A valine in a strand, offering both a greasy side chain and a backbone hydrogen bond, is the most distinctive residue of this site on 4-hydroxybenzoyl-CoA thioesterase from Intrasporangiaceae. Every verdict on binding here rests on predicted structures, so both structures and outcomes are computed, not measured.

Target sequence, possibly one domain of the enzyme: MSFSYPVAVKFSEIDLAGVVFNSHYLTWCEDAKMAFLESVGYGPYWFTDHGRLGLVRHAEIDWTASLKPLDHADIRVSVDRLGTSSFSLRHEIWRRGEEPLLAATCVITYVWFDTAAGAKSELDPSFRAALEQSVGEAAPA

Starting minibinder: SEELERLIKIYEGLVKWLEEKYKELEKLLENPSPDNIEEIMIVISNIKQLEYMIKFVAERIEELQ

A model of the two together, with the target as the first chain:
Amino acid sequence: MSFSYPVAVKFSEIDLAGVVFNSHYLTWCEDAKMAFLESVGYGPYWFTDHGRLGLVRHAEIDWTASLKPLDHADIRVSVDRLGTSSFSLRHEIWRRGEEPLLAATCVITYVWFDTAAGAKSELDPSFRAALEQSVGEAAPA
Amino acid sequence: SEELERLIKIYEGLVKWLEEKYKELEKLLENPSPDNIEEIMIVISNIKQLEYMIKFVAERIEELQ
């Protein structure tokens, strides 16, 4: 079963000072990431209890169709890559309708940090295993 | 308690990183360019995540006092 996170496009989103790109997609992706990680057993309390944090290092956004105010979309989240101290999530943003339409693809890379040590660290083995298992349970190609 | 002391240490680490990210954002906004727009978006995203986590830890600390 693939993970999906619903969103609705709001009128007031995104005219931030000095930001040319639509940073709203990154906000959606962050919300979807938290929900995805919670669904595999790693919700926000795990991060606070263990003093861990995944900070965005890099984001690639590809826009393939428009979203208008009051449109509804589903963000399909999957693991894109697992590194030693980093991981990437693929976010496919699908506009709802009679025929769902891919509107954007965001691949976001996160770096793992130990907040008490104030330093980067390797992915916790249990966290890595949970992400690896989600890949093994992905829908057939 | 041990749990309270651990959470305070985590809270302090998160706050320190948040302050660092605000300084990064301020520096980027002094000289905005097409080359640093992605960095600005990334820093804003990280600030939001840090603020969210700080709220969670602060609520946990408040519950233990």

That valine is the target's Val56. All mutations are in the binder, and each trial is compared with the parent, the best design so far.

## Trial 1: position 10

Problem: Does valine in place of Ile10, in the first helix, help or harm binding?

Solution: Neither, by prediction, so the parent stays. Isoleucine rests against the target's loop residue Gly51, while the shorter valine only grazes Thr48, Gly51 and Thr115. New contacts from the second helix may offset the loss.

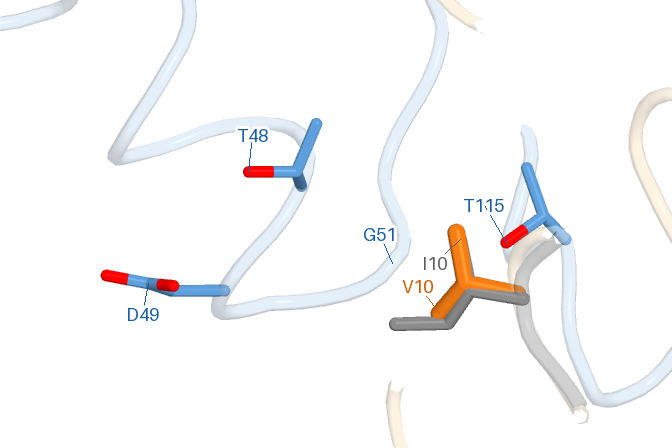
Valine in place of Ile10 near target Thr48, Gly51 and Thr115, with the old side chain gray, the new one orange and the target blue. The close-ups each come from a single predicted structure, whose polar contacts are dashed; the discussion ignores those that don't recur across predictions.

## Trial 2: positions 56 and 60

Problem: Do glutamine in place of Phe56 and tyrosine in place of Arg60, both in the second helix, give the target a stronger partner?

Solution: No, a roughly equivalent one is predicted, and the parent stays. Phe56 lies against target Pro44, while Arg60 touches target Tyr45 and forms a salt bridge with Asp49. The variant cannot be placed reliably, so its contacts are unknown.

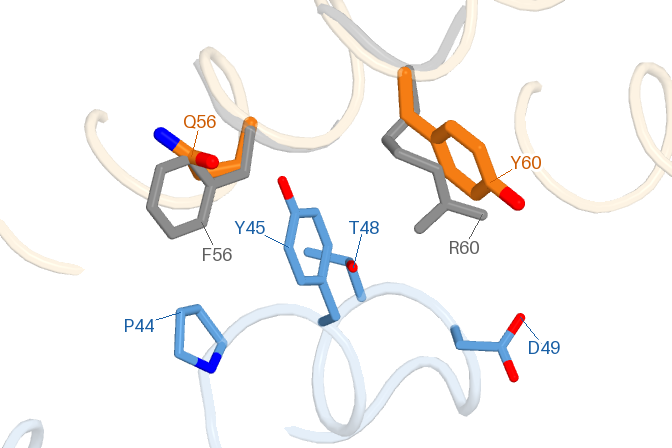
Glutamine in place of Phe56 and tyrosine in place of Arg60, with target Pro44, Tyr45, Thr48 and Asp49.

## Trial 3: position 6

Problem: With histidine in place of Arg6, early in the first helix, does the design bind better or worse?

Solution: About the same in the model, and the parent stays. Histidine keeps arginine's hydrogen bond to the backbone of target Asp49 but loses the packing against it, suggesting that the long side chain adds little.

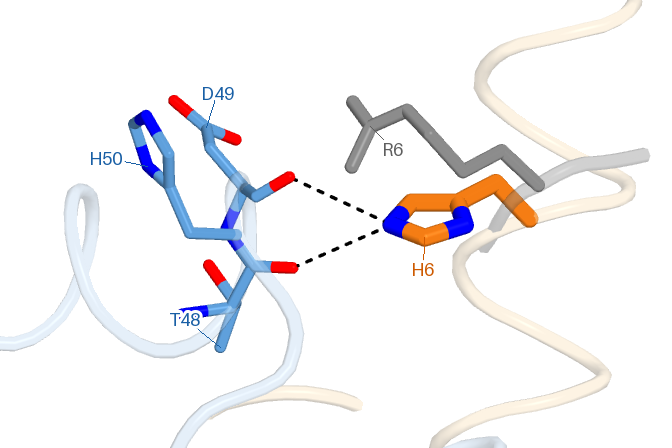
Histidine in place of Arg6, with target Thr48, Asp49 and His50.

## Trial 4: position 37

Problem: Does methionine in place of Ile37, in the second helix, help or harm binding?

Solution: Neither is predicted, so the parent stays. Both hydrophobic side chains lack lasting contact with the target, which probably explains the indifference.

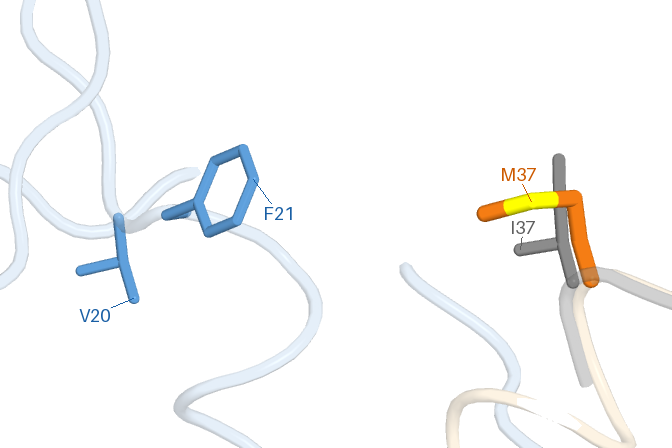
Methionine in place of Ile37, with target Val20 and Phe21.

## Trial 5: position 17

Problem: Does isoleucine in place of Trp17, in the first helix, give the target a stronger partner?

Solution: Yes, a much stronger one is predicted, and it becomes the parent. Tryptophan touches target Phe113, Thr115 and Gly118, and isoleucine keeps Phe113 and Gly118. Binder Met53 gains target Leu53, but other contacts vanish, including the hydrogen bond from binder Gln49 to target Lys33. The contacts alone do not explain the gain, though a compact hydrophobic group may seat more easily than a bulky ring.

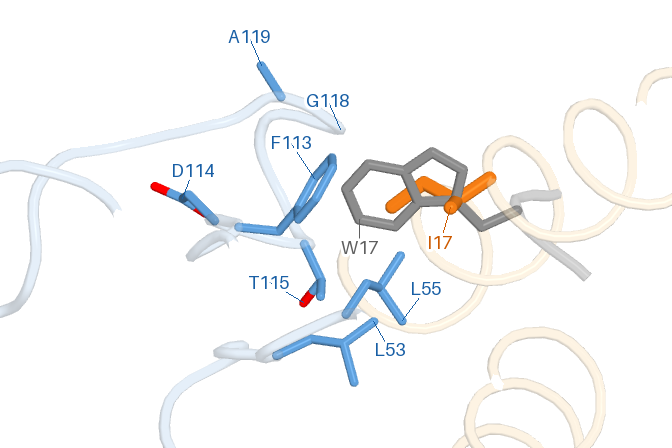
Isoleucine in place of Trp17, with target Phe113, Thr115 and Gly118.

## Trial 6: positions 38 and 46

Problem: With proline in place of Glu38 and lysine in place of Asn46, both in the second helix, does the design bind better or worse?

Solution: Far worse, by prediction, and the parent stays. Glu38 only brushes target His58 and Ala59, but Asn46 nestles against target Leu55 and Val56 and hydrogen-bonds to the Val56 backbone. No dependable pose emerges for the variant. Proline may disturb the helix and lysine may fit the strand poorly, but their effects cannot be separated.

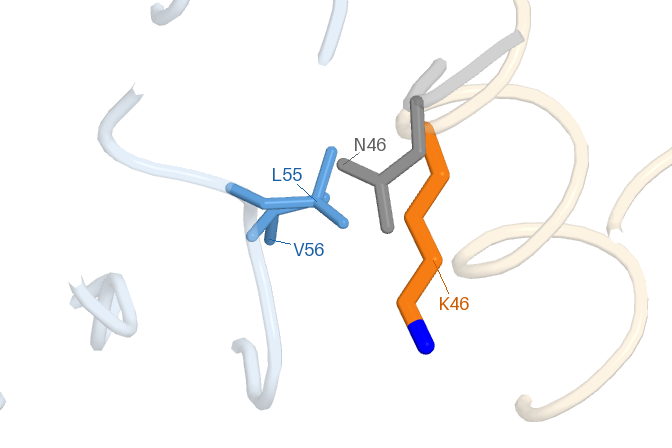
Lysine in place of Asn46, with target Leu55 and Val56.

## Trial 7: position 46

Problem: Does aspartate in place of Asn46 help or harm binding?

Solution: It harms predicted binding, so the parent stays. Aspartate keeps the contact with target Leu55 and a hydrogen bond to the Val56 backbone, but stops packing against Val56. Binder Ile42 also loses target His58. The two side chains are nearly the same shape, so the likely cost is a negative charge beside hydrophobic residues.

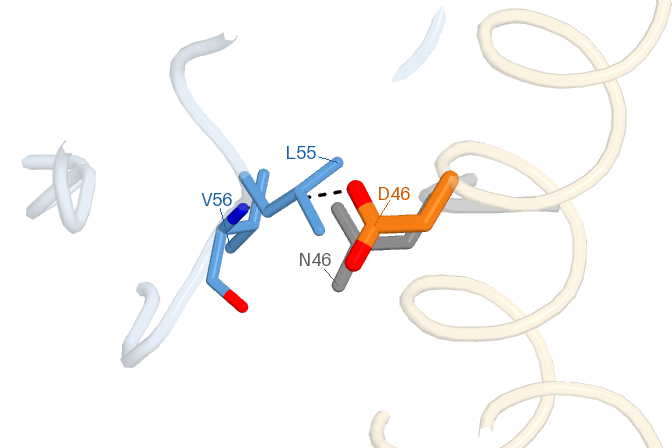
Aspartate in place of Asn46, with target Leu55 and Val56.

## Trial 8: position 50

Problem: Does tyrosine in place of Leu50, in the second helix, give the target a stronger partner?

Solution: No, a much weaker one is predicted, and the parent stays. Leucine sits against the target's strand residues Leu53 and Leu55. The variant has no trustworthy pose, but a large ring with a polar tip plausibly overfills this greasy spot.

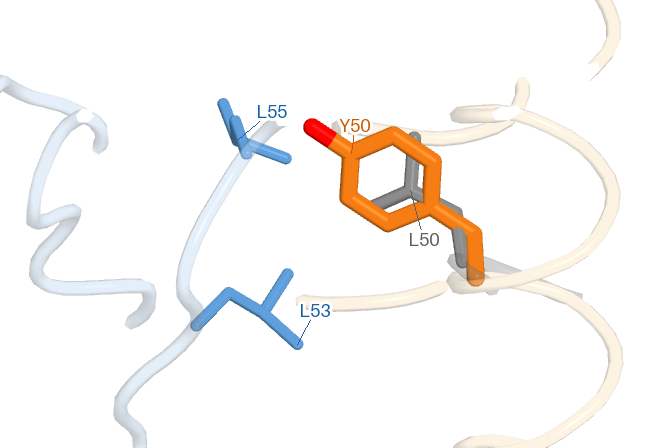
Tyrosine in place of Leu50, with target Leu53 and Leu55.

## Trial 9: positions 45 and 60

Problem: With threonine in place of Ser45 and leucine in place of Arg60, both in the second helix, does the design bind better or worse?

Solution: About the same in the model, so the parent stays. Threonine settles against target Glu30, which serine only skims. Leucine gives up the salt bridge to target Asp49 and scarcely reaches Tyr45 and Thr48. Either the bridge matters little or the gained contacts compensate.

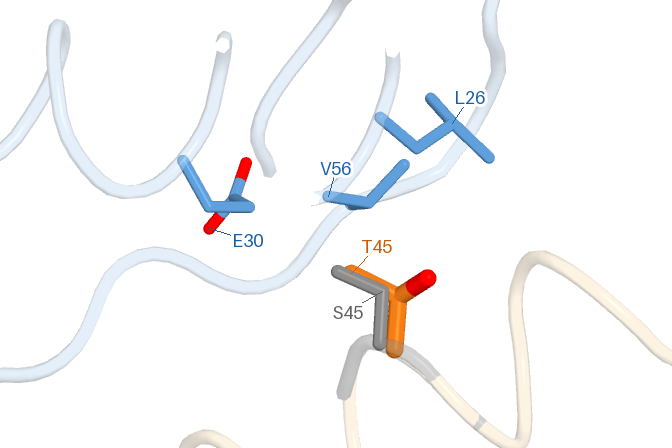
Threonine in place of Ser45, with target Leu26, Glu30 and Val56.

## Trial 10: position 56

Problem: Does methionine in place of Phe56 help or harm binding?

Solution: It helps predicted binding, and the variant becomes the parent. Phenylalanine by now rests on target Thr48, whereas methionine reaches Pro44, Tyr45 and Thr48. A flexible side chain probably follows this helical surface better than a rigid ring.

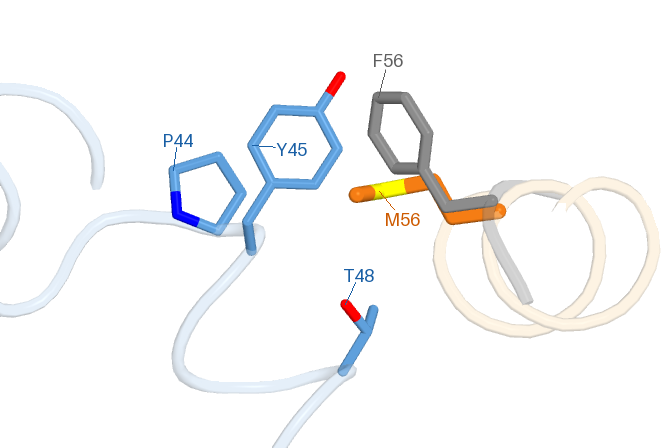
Methionine in place of Phe56, with target Pro44, Tyr45 and Thr48.

## Trial 11: positions 9 and 17

Problem: Do phenylalanine in place of Lys9 and glutamine in place of Ile17, both in the first helix, give the target a stronger partner?

Solution: No, a far weaker one is predicted, and the parent stays. Phenylalanine leans on target Ala116, which lysine hardly meets. Glutamine touches target Phe113 instead of Thr115 and Gly118, isoleucine's partners in this parent, and binder Leu50 loses target Leu55. A polar amide may suit this patch poorly, though neither mutation is tested alone.

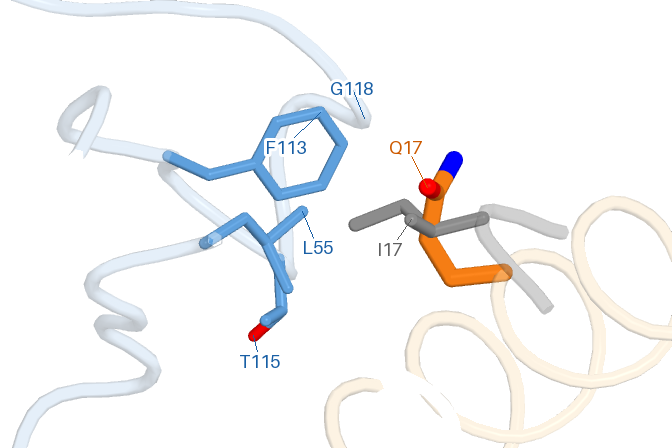
Glutamine in place of Ile17, with target Leu55, Phe113, Thr115 and Gly118.

## Trial 12: position 6

Problem: With glycine in place of Arg6, does the design bind better or worse?

Solution: Predicted binding is about the same, and the parent stays. Glycine makes no stable contact, so the hydrogen bond to the backbone of target Asp49 appears dispensable.

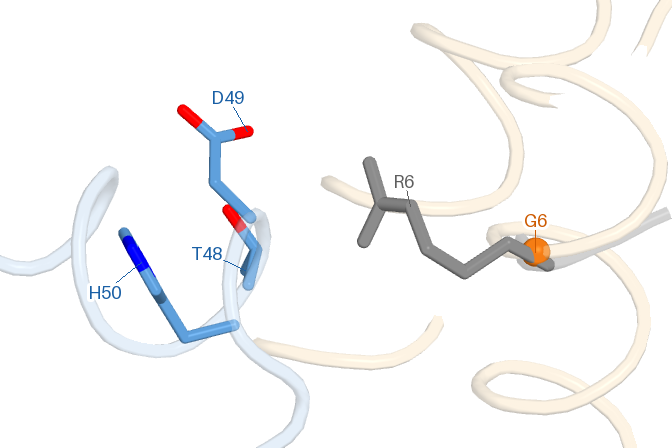
Glycine in place of Arg6, with target Thr48, Asp49 and His50.

## Trial 13: position 42

Problem: Does glutamine in place of Ile42, in the second helix, help or harm binding?

Solution: It harms binding in the model, so the parent stays. Glutamine keeps isoleucine's contacts with target Val56 and His58 and adds Ala59, while binder Ile17 loses target Thr115. Hydrophobic cover for Val56 seems to matter more than extra reach.

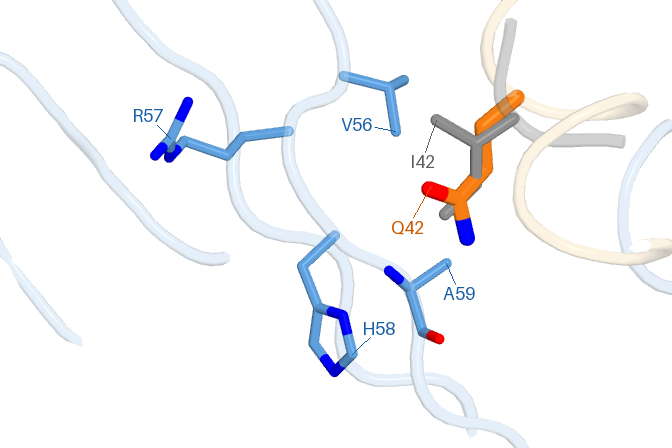
Glutamine in place of Ile42, with target Val56, His58 and Ala59.

## Trial 14: position 50

Problem: Does isoleucine in place of Leu50 give the target a stronger partner?

Solution: No, an equivalent one is predicted, and the parent stays. Isoleucine holds on to target Leu55 but loses Leu53. Given the tyrosine result, moderate size and hydrophobicity appear to count for more than exact branching.

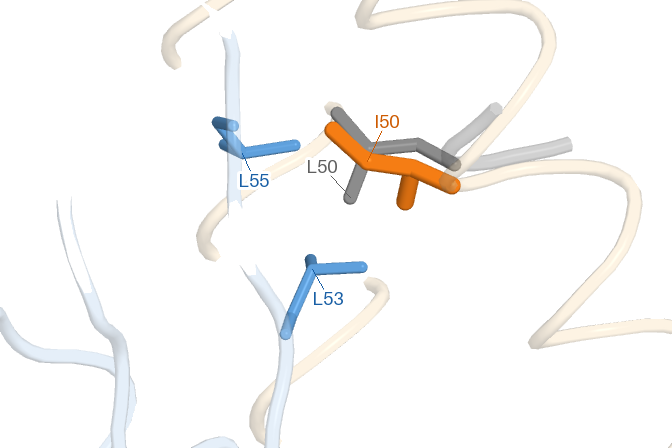
Isoleucine in place of Leu50, with target Leu53 and Leu55.

## Trial 15: positions 7 and 38

Problem: With phenylalanine in place of Leu7, in the first helix, and methionine in place of Glu38, in the second, does the design bind better or worse?

Solution: Better, by prediction, and both mutations enter the parent. Leu7 only grazes target Thr48, while phenylalanine lies against Asp49. Methionine trades glutamate's faint contacts with target His58 and Ala59 for hydrophobic packing against Ile61. Binder Met53 loses target Phe47. Firmer contact at both edges may explain the gain, but neither mutation can be credited alone.

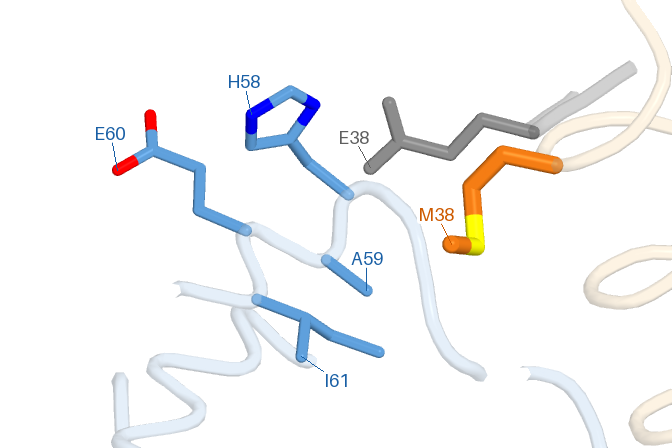
Methionine in place of Glu38, with target His58, Ala59 and Ile61.

## Trial 16: positions 46 and 49

Problem: Do tyrosine in place of Asn46 and tyrosine in place of Gln49, in the second helix, help or harm binding?

Solution: They greatly harm predicted binding, so the parent stays. Tyr46 spreads from target Leu53 to Val56, exchanging the hydrogen bond to the Val56 backbone for bonds to the backbone of Gly54 and Leu55. Tyr49 keeps target Leu53 and adds Met34. However, binder Ile10, Ile17 and Ile42 lose target Ala116, Gly118 and His58, respectively. Together, the rings may prop the binder out of position.

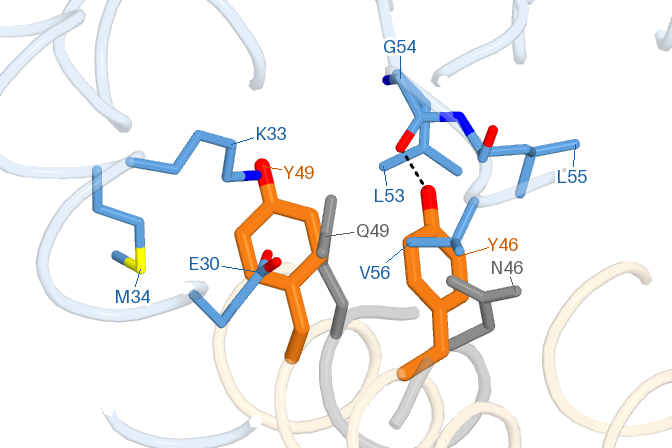
Tyrosines in place of Asn46 and Gln49, with target Met34, Leu53, Gly54, Leu55 and Val56.

## The resulting design

The best design comes from trial 15 and carries Phe7, Ile17, Met38 and Met56. Its interface is confidently modelled, and it is predicted to bind far better than the starting design.

Final sequence: SEELERFIKIYEGLVKILEEKYKELEKLLENPSPDNIMEIMIVISNIKQLEYMIKMVAERIEELQ

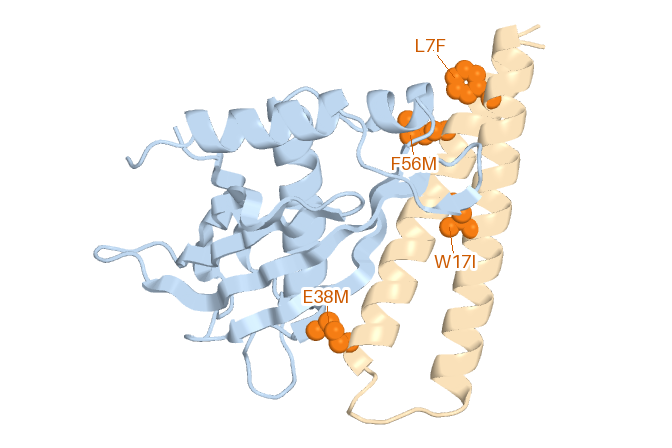
The final complex, with the target pale blue, the binder pale orange and side chains that differ from the start as orange spheres.

## What the target wants

Along the target's strand from Leu53 to His58, the predictions favor isoleucine at binder position 42, leucine or isoleucine at 50, and neutral asparagine at 46, hydrogen-bonded to the target's Val56 backbone. They also favor a compact hydrophobic side chain at 17, facing target Phe113 and Gly118, and flexible methionine at 56, against target Tyr45 and Thr48. Binder Phe7 and Met38 are favored as a pair, while positions 6, 10, 37, 45 and 60 tolerate the changes tried.

The predictions argue against tryptophan at binder position 17, glutamine at 42, aspartate at 46 and tyrosine at 50. Pro38 with Lys46, Phe9 with Gln17, and Tyr46 with Tyr49 are disfavored as pairs. At the center of this site, they favor a snug fit with suitable chemistry over added bulk.